Interviewer: A methionine sits in a target loop between two helical stretches of the binding site. The target is a GatB/YqeY domain-containing protein from Sulfurimonas sp., and its partner is a 90-residue minibinder.

Target: MLLRETINQDVKTAMKAKDTKKRDALRLLTSAFKQIEVDERKELSDEDVIKIIQKQVKSRNDSIVQYKVAGRDDLMQVELDEIAFYMPYLPAQMSDEELSSAVSAIIQEVG

Starting binder: SSEDEEERRRDDRDLDRAIARLKFMKQVLYNLEMRYDRSKADGDDDDDDDDGARAKRASLLSLYLRVAAKYYQTAARVSAARRARRRRAQ

Co-folded model of the target and the binder:
Amino acid sequence: MLLRETINQDVKTAMKAKDTKKRDALRLLTSAFKQIEVDERKELSDEDVIKIIQKQVKSRNDSIVQYKVAGRDDLMQVELDEIAFYMPYLPAQMSDEELSSAVSAIIQEVG
Amino acid sequence: SSEDEEERRRDDRDLDRAIARLKFMKQVLYNLEMRYDRSKADGDDDDDDDDGARAKRASLLSLYLRVAAKYYQTAARVSAARRARRRRAQ
């Protein structure tokens, strides 16, 4: 199943569970997908969807820095909650050591 | 026959492993891209505009492109293996 469809289904699940925070956070993603489709006039692949989610997480991390400086822990927590809803759709994070080892193994692999 | 069924099971396992390798390579590409984007953003700061930061970004791009080439090669082989399997099953 396409990642976008998985996200659409998770919006429905959040609605049924009356989890309005999760529903609204995921609707921000689906709105971004729609906007990019219109702006670029193309159907989004899973790779496109992942890149859009990455940008949403980055934007929220930038906001967290600003809210932390301003002493606005309440707003910072909203951003943290939304990031937590988005992270499961992204590829797993790797440490620098894990990444270096994986890259070396892939490049040295024959066939 | 039992020989045909065993060959079919082996081919399925090989295809599953190749698909898992593609997924793993996508994870690696994602992690390389994140580091490249962060090094580019950090390059707007004074310390990140030196030769070390520029060399790091170039190294990350080189590694990204090499892994992407391996990904594409593997994806093409997986596609070909799927087509060959369909023809044999007919």
């Amino acid at each position: 199943m396409l990642l976008r469809e998985t996200i659409n289904q998770d919006v429905k699940t959040a609605m049924k569970a009356k989890d309005t925070k999760k529903r609204d956070a995921l609707r921000l993603l689906t709105s971004a997908f729609k906007q990019i489709e219109v702006d670029e006039r193309k159907e989004l692949s899973d790779e496109d969807v992942i890149k859009i989610i990455q940008k949403q997480v980055k934007s929220r991390n930038d906001s967290i820095v600003q809210y932390k400086v301003a002493g606005r822990d309440d707003l910072m927590q909203v951003e943290l909650d939304e990031i937590a809803f988005y992270m499961p759709y992204l590829p797993a994070q790797m440490s620098d050591e894990e990444l270096s080892s994986a890259v070396s193994a892939i490049i040295q692999e024959v066939g | 026959s039992s020989e045909d069924e065993e060959e079919r099971r082996r081919d399925d396992r090989d295809l599953d492993r190749a698909i898992a390798r593609l997924k793993f390579m996508k994870q690696v590409l994602y992690n390389l891209e994140m580091r490249y984007d962060r090094s580019k953003a950090d390059g707007d700061d004074d310390d990140d505009d030196d030769d070390g930061a520029r060399a790091k970004r170039a190294s990350l791009l080189s590694l990204y492109l090499r892994v992407a080439a391996k990904y594409y090669q593997t994806a093409a082989r997986v596609s070909a293996a799927r087509r060959a399997r369909r023809r044999r099953a007919q």

Designer: That methionine is target M94. The structures here are modeled, so every effect on binding is a prediction rather than a measurement. Residues belong to the binder unless I assign them to the target, and each step is compared with the baseline, the best design so far.

Interviewer: In helix 1, R21 forms a salt bridge with target E109, and V28 rests against target M94 and I106. Does R21K/V28M weaken binding?

Designer: Yes, predicted binding is far weaker, and no reliable complex emerges. Methionine may crowd the valine's space, or lysine may pair less well with the glutamate. Both are dropped.

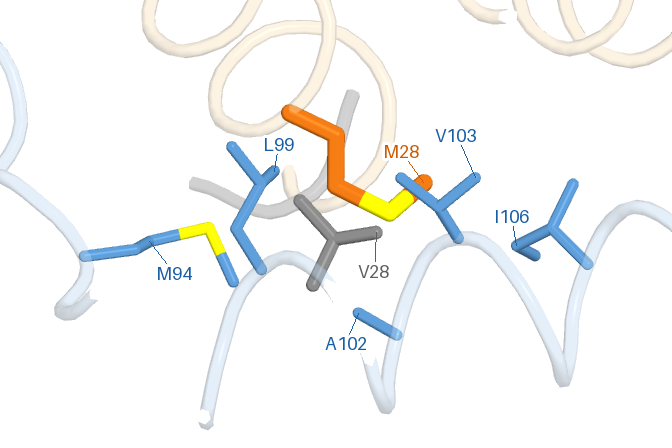
V28M near target M94, L99 and I106, with the old side chain gray, the new one orange and target residues blue. These views use one predicted model apiece and draw its polar contacts as dashes; the text goes by what most predictions agree on, which may be fewer bonds.

Interviewer: Q27 touches target A92 and M94 and hydrogen-bonds to that alanine's backbone. Is Q27N likely to gain or lose affinity?

Designer: Likely neither, so the baseline stands. The shorter amide loses the packing but keeps the hydrogen bond, which may be enough.

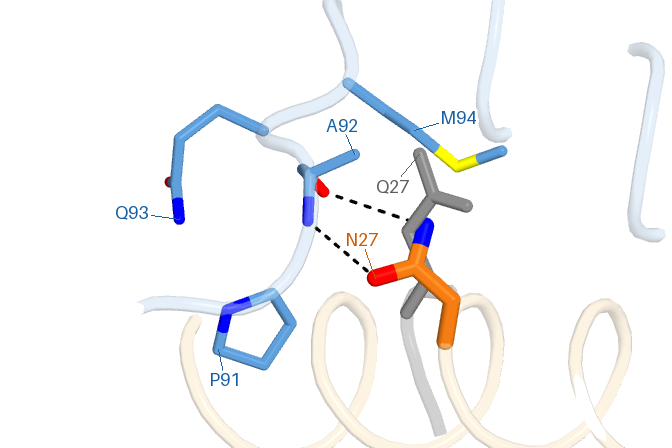
Q27N beside target P91, A92, Q93 and M94.

Interviewer: K26 grazes target E47. Y30 touches target Q54, L90 and P91 and hydrogen-bonds to target Q93. N31 bonds to the target loop's backbone and contacts target Q93, M94 and L99. How do you evaluate K26N/Y30F/N31Q?

Designer: Predicted affinity increases, and this becomes the baseline. N26 hydrogen-bonds to target Q54, F30 lies against target Q54, V57, M87 and L90, and Q31 trades the backbone bonds for one to target Q93. Losing the hydroxyl may let the ring settle among nonpolar side chains, but no substitution can be credited alone.

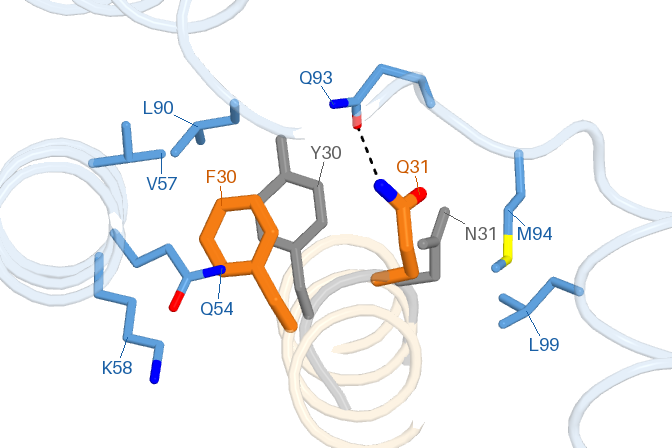
Y30F and N31Q near target V57, L90 and Q93, with the old binder laid onto the new pose.

Interviewer: Farther along helix 1, A41 makes a backbone hydrogen bond to target K68. Is A41I going to bind worse?

Designer: No, it is predicted to bind better, and it is kept. Isoleucine retains that bond and reaches target I64, probably burying more nonpolar surface. D37 also gains a hydrogen bond to target N61.

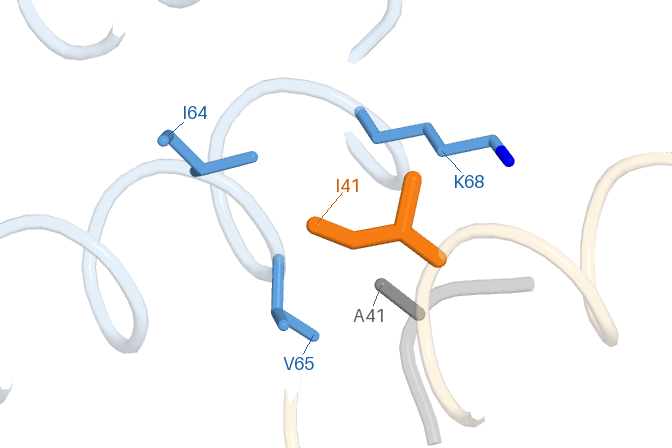
A41I beside target I64, V65 and K68.

Interviewer: D45, in the binder's loop, has no lasting target contact. True or false: D45F binds less tightly than the baseline.

Designer: False; modeled binding is roughly equal, so D45 stays. The ring meets target K68, but a contact from a loop may be too mobile to add much.

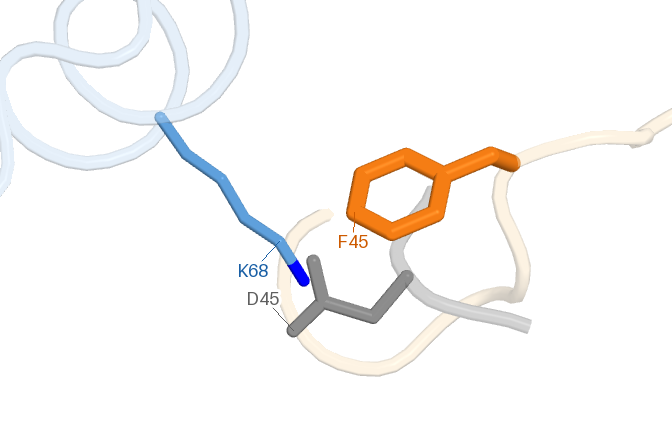
D45F near target K68, with the old binder laid onto the new pose.

Interviewer: Q31 sits against target Q93, M94 and L99. What's the likely effect of Q31F?

Designer: Likely a large loss in binding. The ring has the same neighbors, but M34 loses target M87 and D37 loses target N61. I infer that a rigid ring, unable to hydrogen-bond to the loop, shifts how the helix lies.

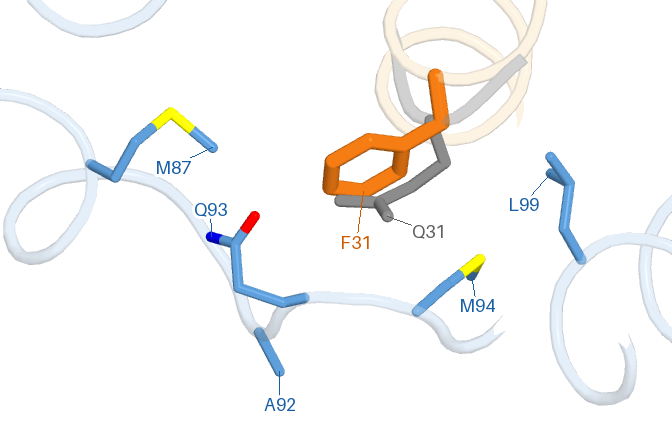
Q31F among target Q93, M94 and L99.

Interviewer: N26 and D37 hydrogen-bond to target Q54 and N61 respectively, and I41 contacts target I64 and K68. Does N26Y/D37N/I41E make a weaker binder?

Designer: Yes, far weaker in the prediction. Y26 lies against target K51 and Q54 without the hydrogen bond, while N37 and E41 hardly reach their partners. A charge facing nonpolar target I64 is one plausible cause.

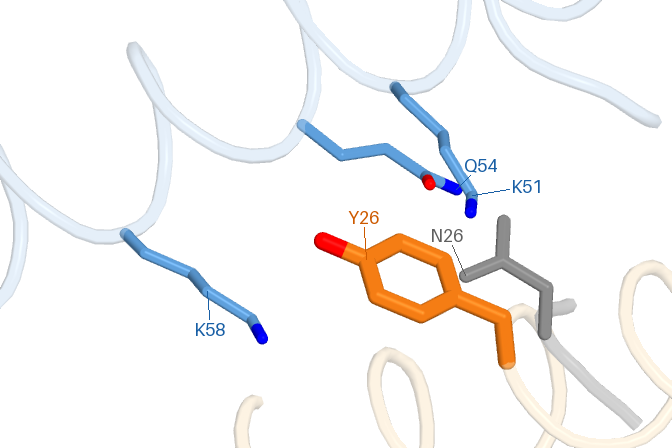
N26Y beside target K51, Q54 and K58.

Interviewer: Q27 contacts target P91, M94 and the backbone of target A92; V28 meets target M94 and I106. Should Q27D/V28F gain or lose affinity?

Designer: It is likely to lose a great deal. With no dependable pose, I can only suggest that the ring is too large or the aspartate is costly to bury.

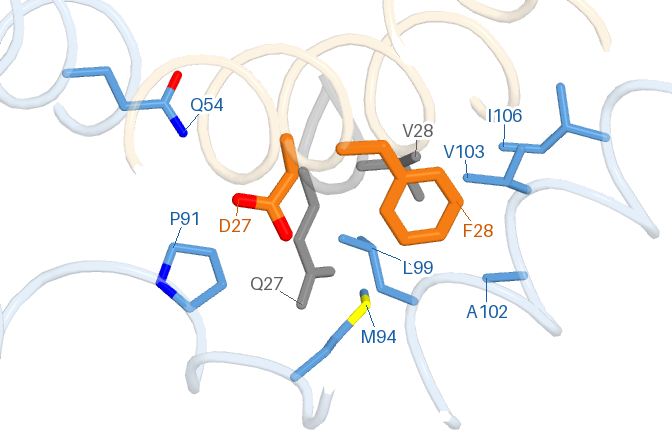
Q27D and V28F near target P91, M94 and I106.

Interviewer: On helix 2, L63 touches target V103. Evaluate L63Q.

Designer: It has no discernible effect on computed affinity and is not kept. Glutamine still touches target V103, so leucine appears unnecessary for that contact.

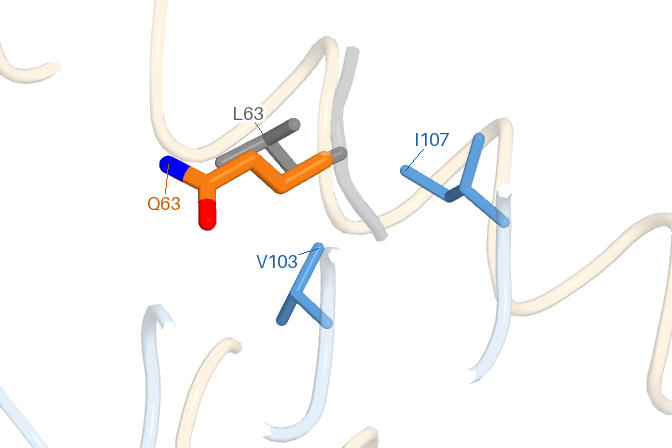
L63Q beside target V103 and I107.

Interviewer: L32 nestles against target L99 and V103, while Q73 has no regular target partner. Will L32Q/Q73M bind worse?

Designer: Yes, it is expected to bind far worse, and its placement becomes uncertain. A polar amide facing those hydrophobic residues is the likelier cause, though Q73M may contribute.

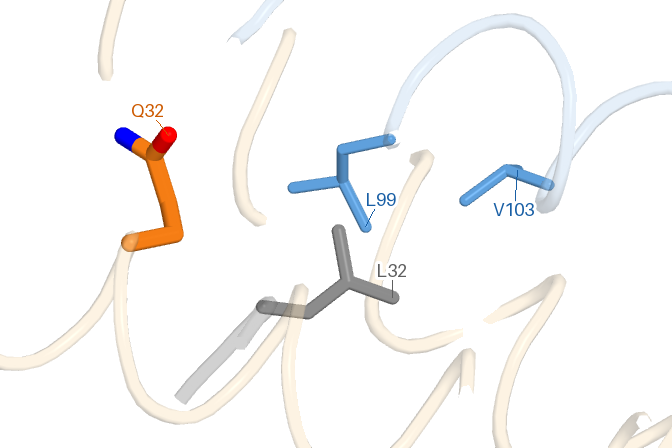
L32Q near target L99 and V103, with the variant laid onto the earlier pose.

Interviewer: R66 leans on target I107. True or false: R66M binds less tightly.

Designer: False; predicted binding is about equal, and R66 stays. Methionine keeps the contact, suggesting that arginine's charge matters little here.

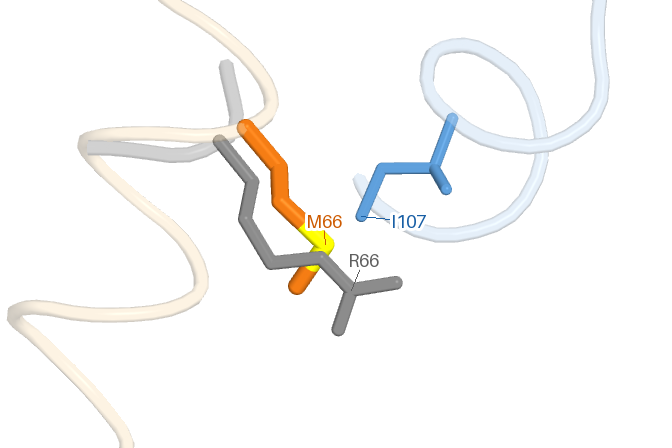
R66M beside target I107.

Interviewer: D44, at the end of helix 1, touches target K68, and D48 in the binder's loop has no stable contact. What is D44V/D48V likely to do?

Designer: Likely a gain in binding, and both join the baseline. V44 contacts target K68 and V69, and Q31 gains a hydrogen bond to the backbone of target M94. Extended hydrophobic packing may explain it. V48 still has no steady partner, but an indirect effect is possible.

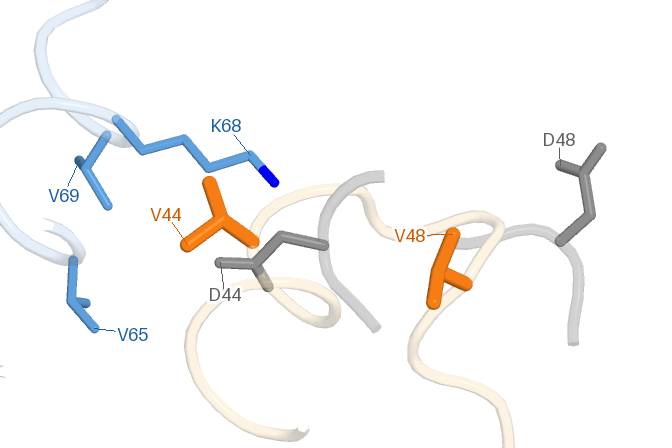
D44V and D48V with target V65, K68 and V69.

Interviewer: K23 forms a salt bridge with target E47, and R66 touches target I107. Does K23R/R66Q weaken binding?

Designer: No, modeled binding is essentially unchanged, and neither is kept. Both contacts survive, probably because arginine preserves the charge and glutamine is long enough to reach.

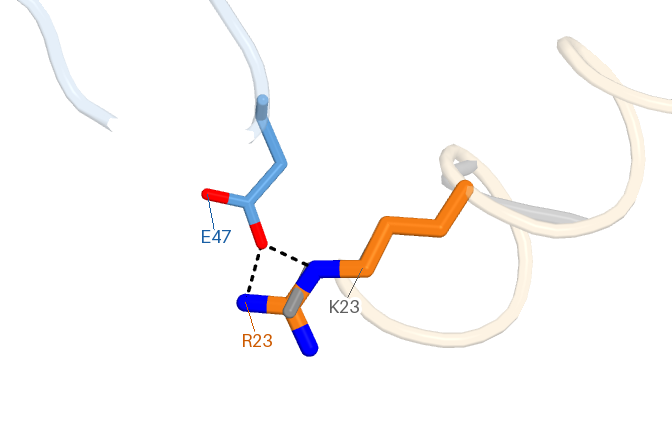
K23R beside target E47.

Interviewer: Q27 now rests on target P91, and I41 contacts target N61, I64 and K68. Assess whether Q27A/I41F gains or loses affinity.

Designer: It is likely to lose heavily, with no trustworthy complex to inspect. Alanine may leave a gap by the target loop, or phenylalanine may not fit where isoleucine does.

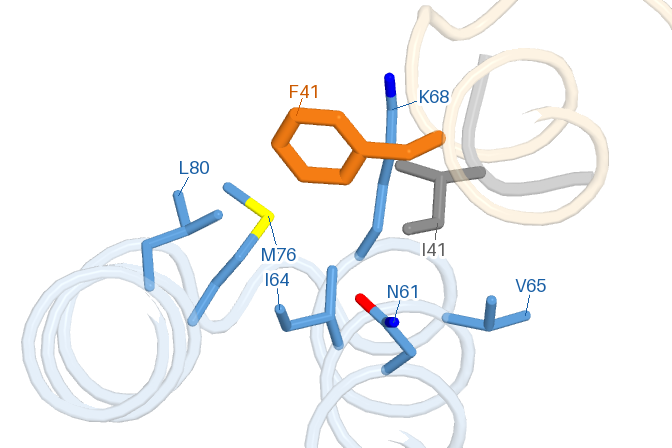
I41F near target N61, I64, V65 and K68.

Interviewer: N26 contacts target K51 and Q54, V28 meets target M94 and I106, and E33 forms a salt bridge with target K58. Evaluate N26A/V28I/E33L.

Designer: Predicted affinity falls sharply, and the binder has no clear placement. The substitutions remove polar partners and add bulk at position 28; either could be responsible.

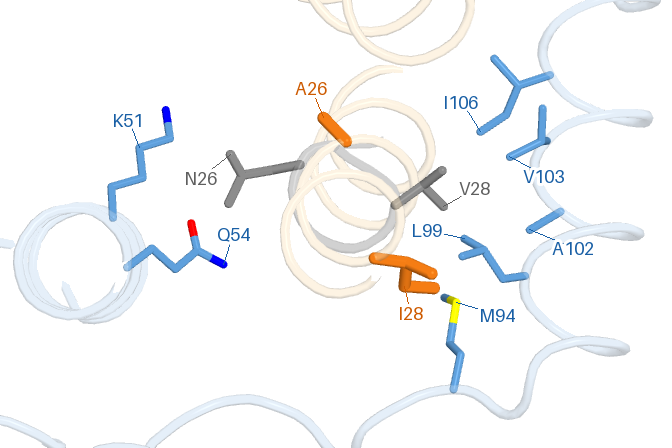
N26A and V28I near target Q54, M94 and I106, with the variant laid onto the earlier pose.

Interviewer: E7, early in helix 1, makes no consistent target contact. Is E7Q going to bind worse?

Designer: No, about equally in the model, so E7 stays. Q7 is also away from the interface. Target K58 switches its salt bridge from E33 to D37, hinting that the pairing is interchangeable.

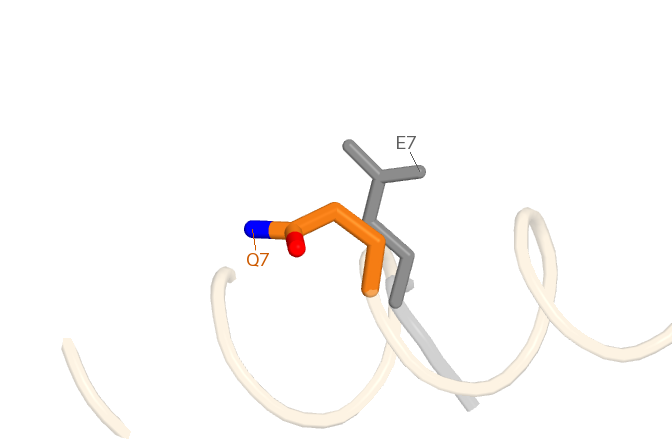
E7Q, with no target residue close enough to draw.

Interviewer: R21 pairs with target E109, V28 touches target M94 and I106, and K70 contacts target I106, I107 and the backbone of target E109. True or false: R21D/V28E/K70R binds less tightly.

Designer: True, much less tightly by prediction. D21 loses the salt bridge, E28 lies among target L99, A102 and I106, and R70 keeps the backbone hydrogen bond. F24 and V67 both lose target I106. Burying a carboxylate and reversing a paired charge could each be costly.

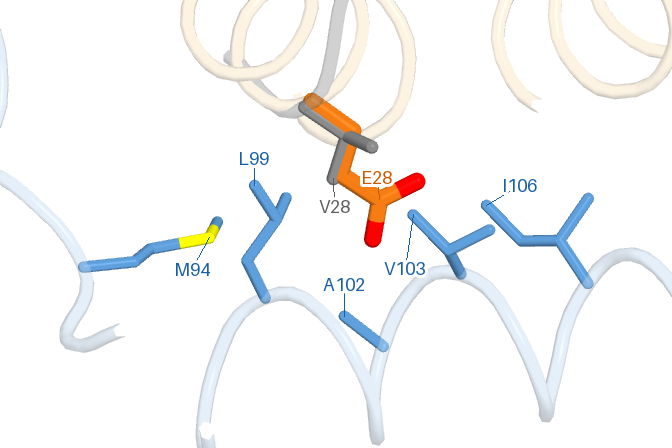
V28E among target M94, L99, A102 and I106.

Interviewer: M25 touches target I106, N26 hydrogen-bonds to target Q54, and V67 contacts target V103 and I106. What's the likely effect of M25E/N26S/V67A?

Designer: Likely a loss in binding. E25 keeps its contact but brings a negative charge near target E109, S26 bonds to target K51 instead, and A67 only skims the surface. Repulsion and thinner packing may share the blame.

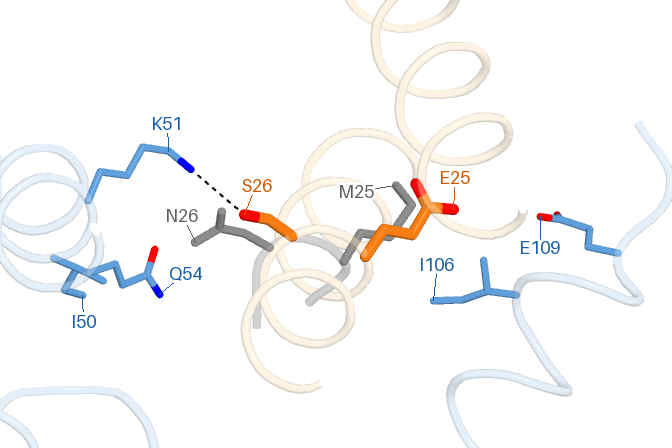
M25E and N26S near target K51, Q54, I106 and E109.

Interviewer: K23 still pairs with target E47. Does K23R alone make a weaker binder?

Designer: No, predicted binding holds, and K23 stays. The salt bridge persists, so either positive side chain seems to serve.

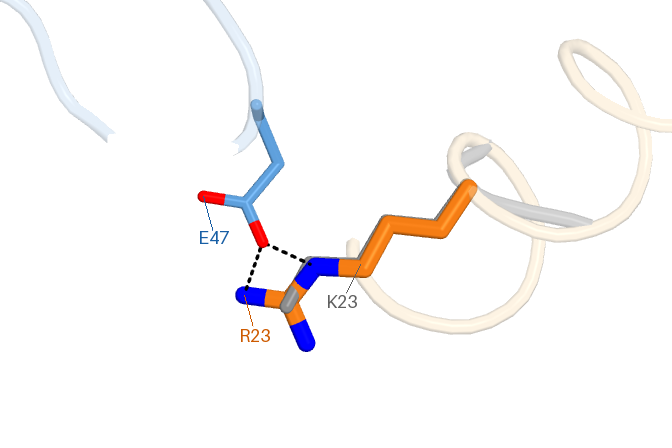
K23R next to target E47.

Interviewer: Which design is best overall?

Designer: The one carrying K26N/Y30F/N31Q/A41I/D44V/D48V, predicted to bind far better than the start: SSEDEEERRRDDRDLDRAIARLKFMNQVLFQLEMRYDRSKIDGVDDDVDDDGARAKRASLLSLYLRVAAKYYQTAARVSAARRARRRRAQ

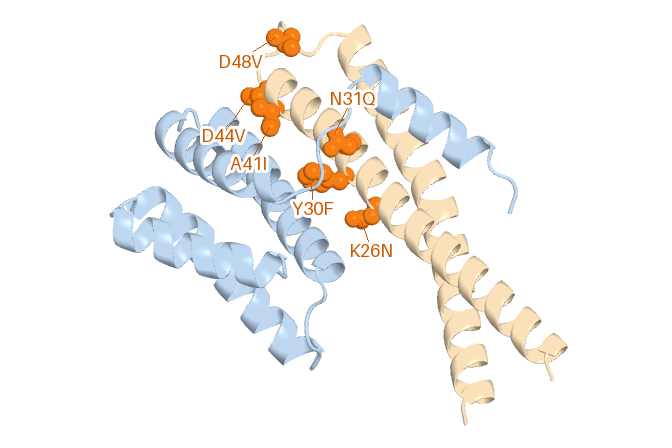
The final complex, with the target pale blue, the binder pale orange and side chains that differ from the start as orange spheres.

Interviewer: What does this target want from a binder?

Designer: The predictions favor nonpolar cover over target M94, L99, V103 and I106, supplied by F24, M25, V28, L32 and V67. They also favor hydrophobic side chains along the rest of helix 1: F30 against target V57, M87 and L90, I41 against target I64, and V44 against target V69. Of these, only I41 shows its benefit in isolation.

The favored polar contacts are amides at positions 26 and 31, facing target Q54 and the target loop, and positive charges at 21, 23 and 35, facing target E109, E47 and D96. Positions 63 and 66 tolerate glutamine.

The models argue against phenylalanine at 31. They also disfavor bulk or charge at 28, a polar residue at 32, phenylalanine at 41, and acids at 21, 25 or 41, though those warnings all come from combined substitutions.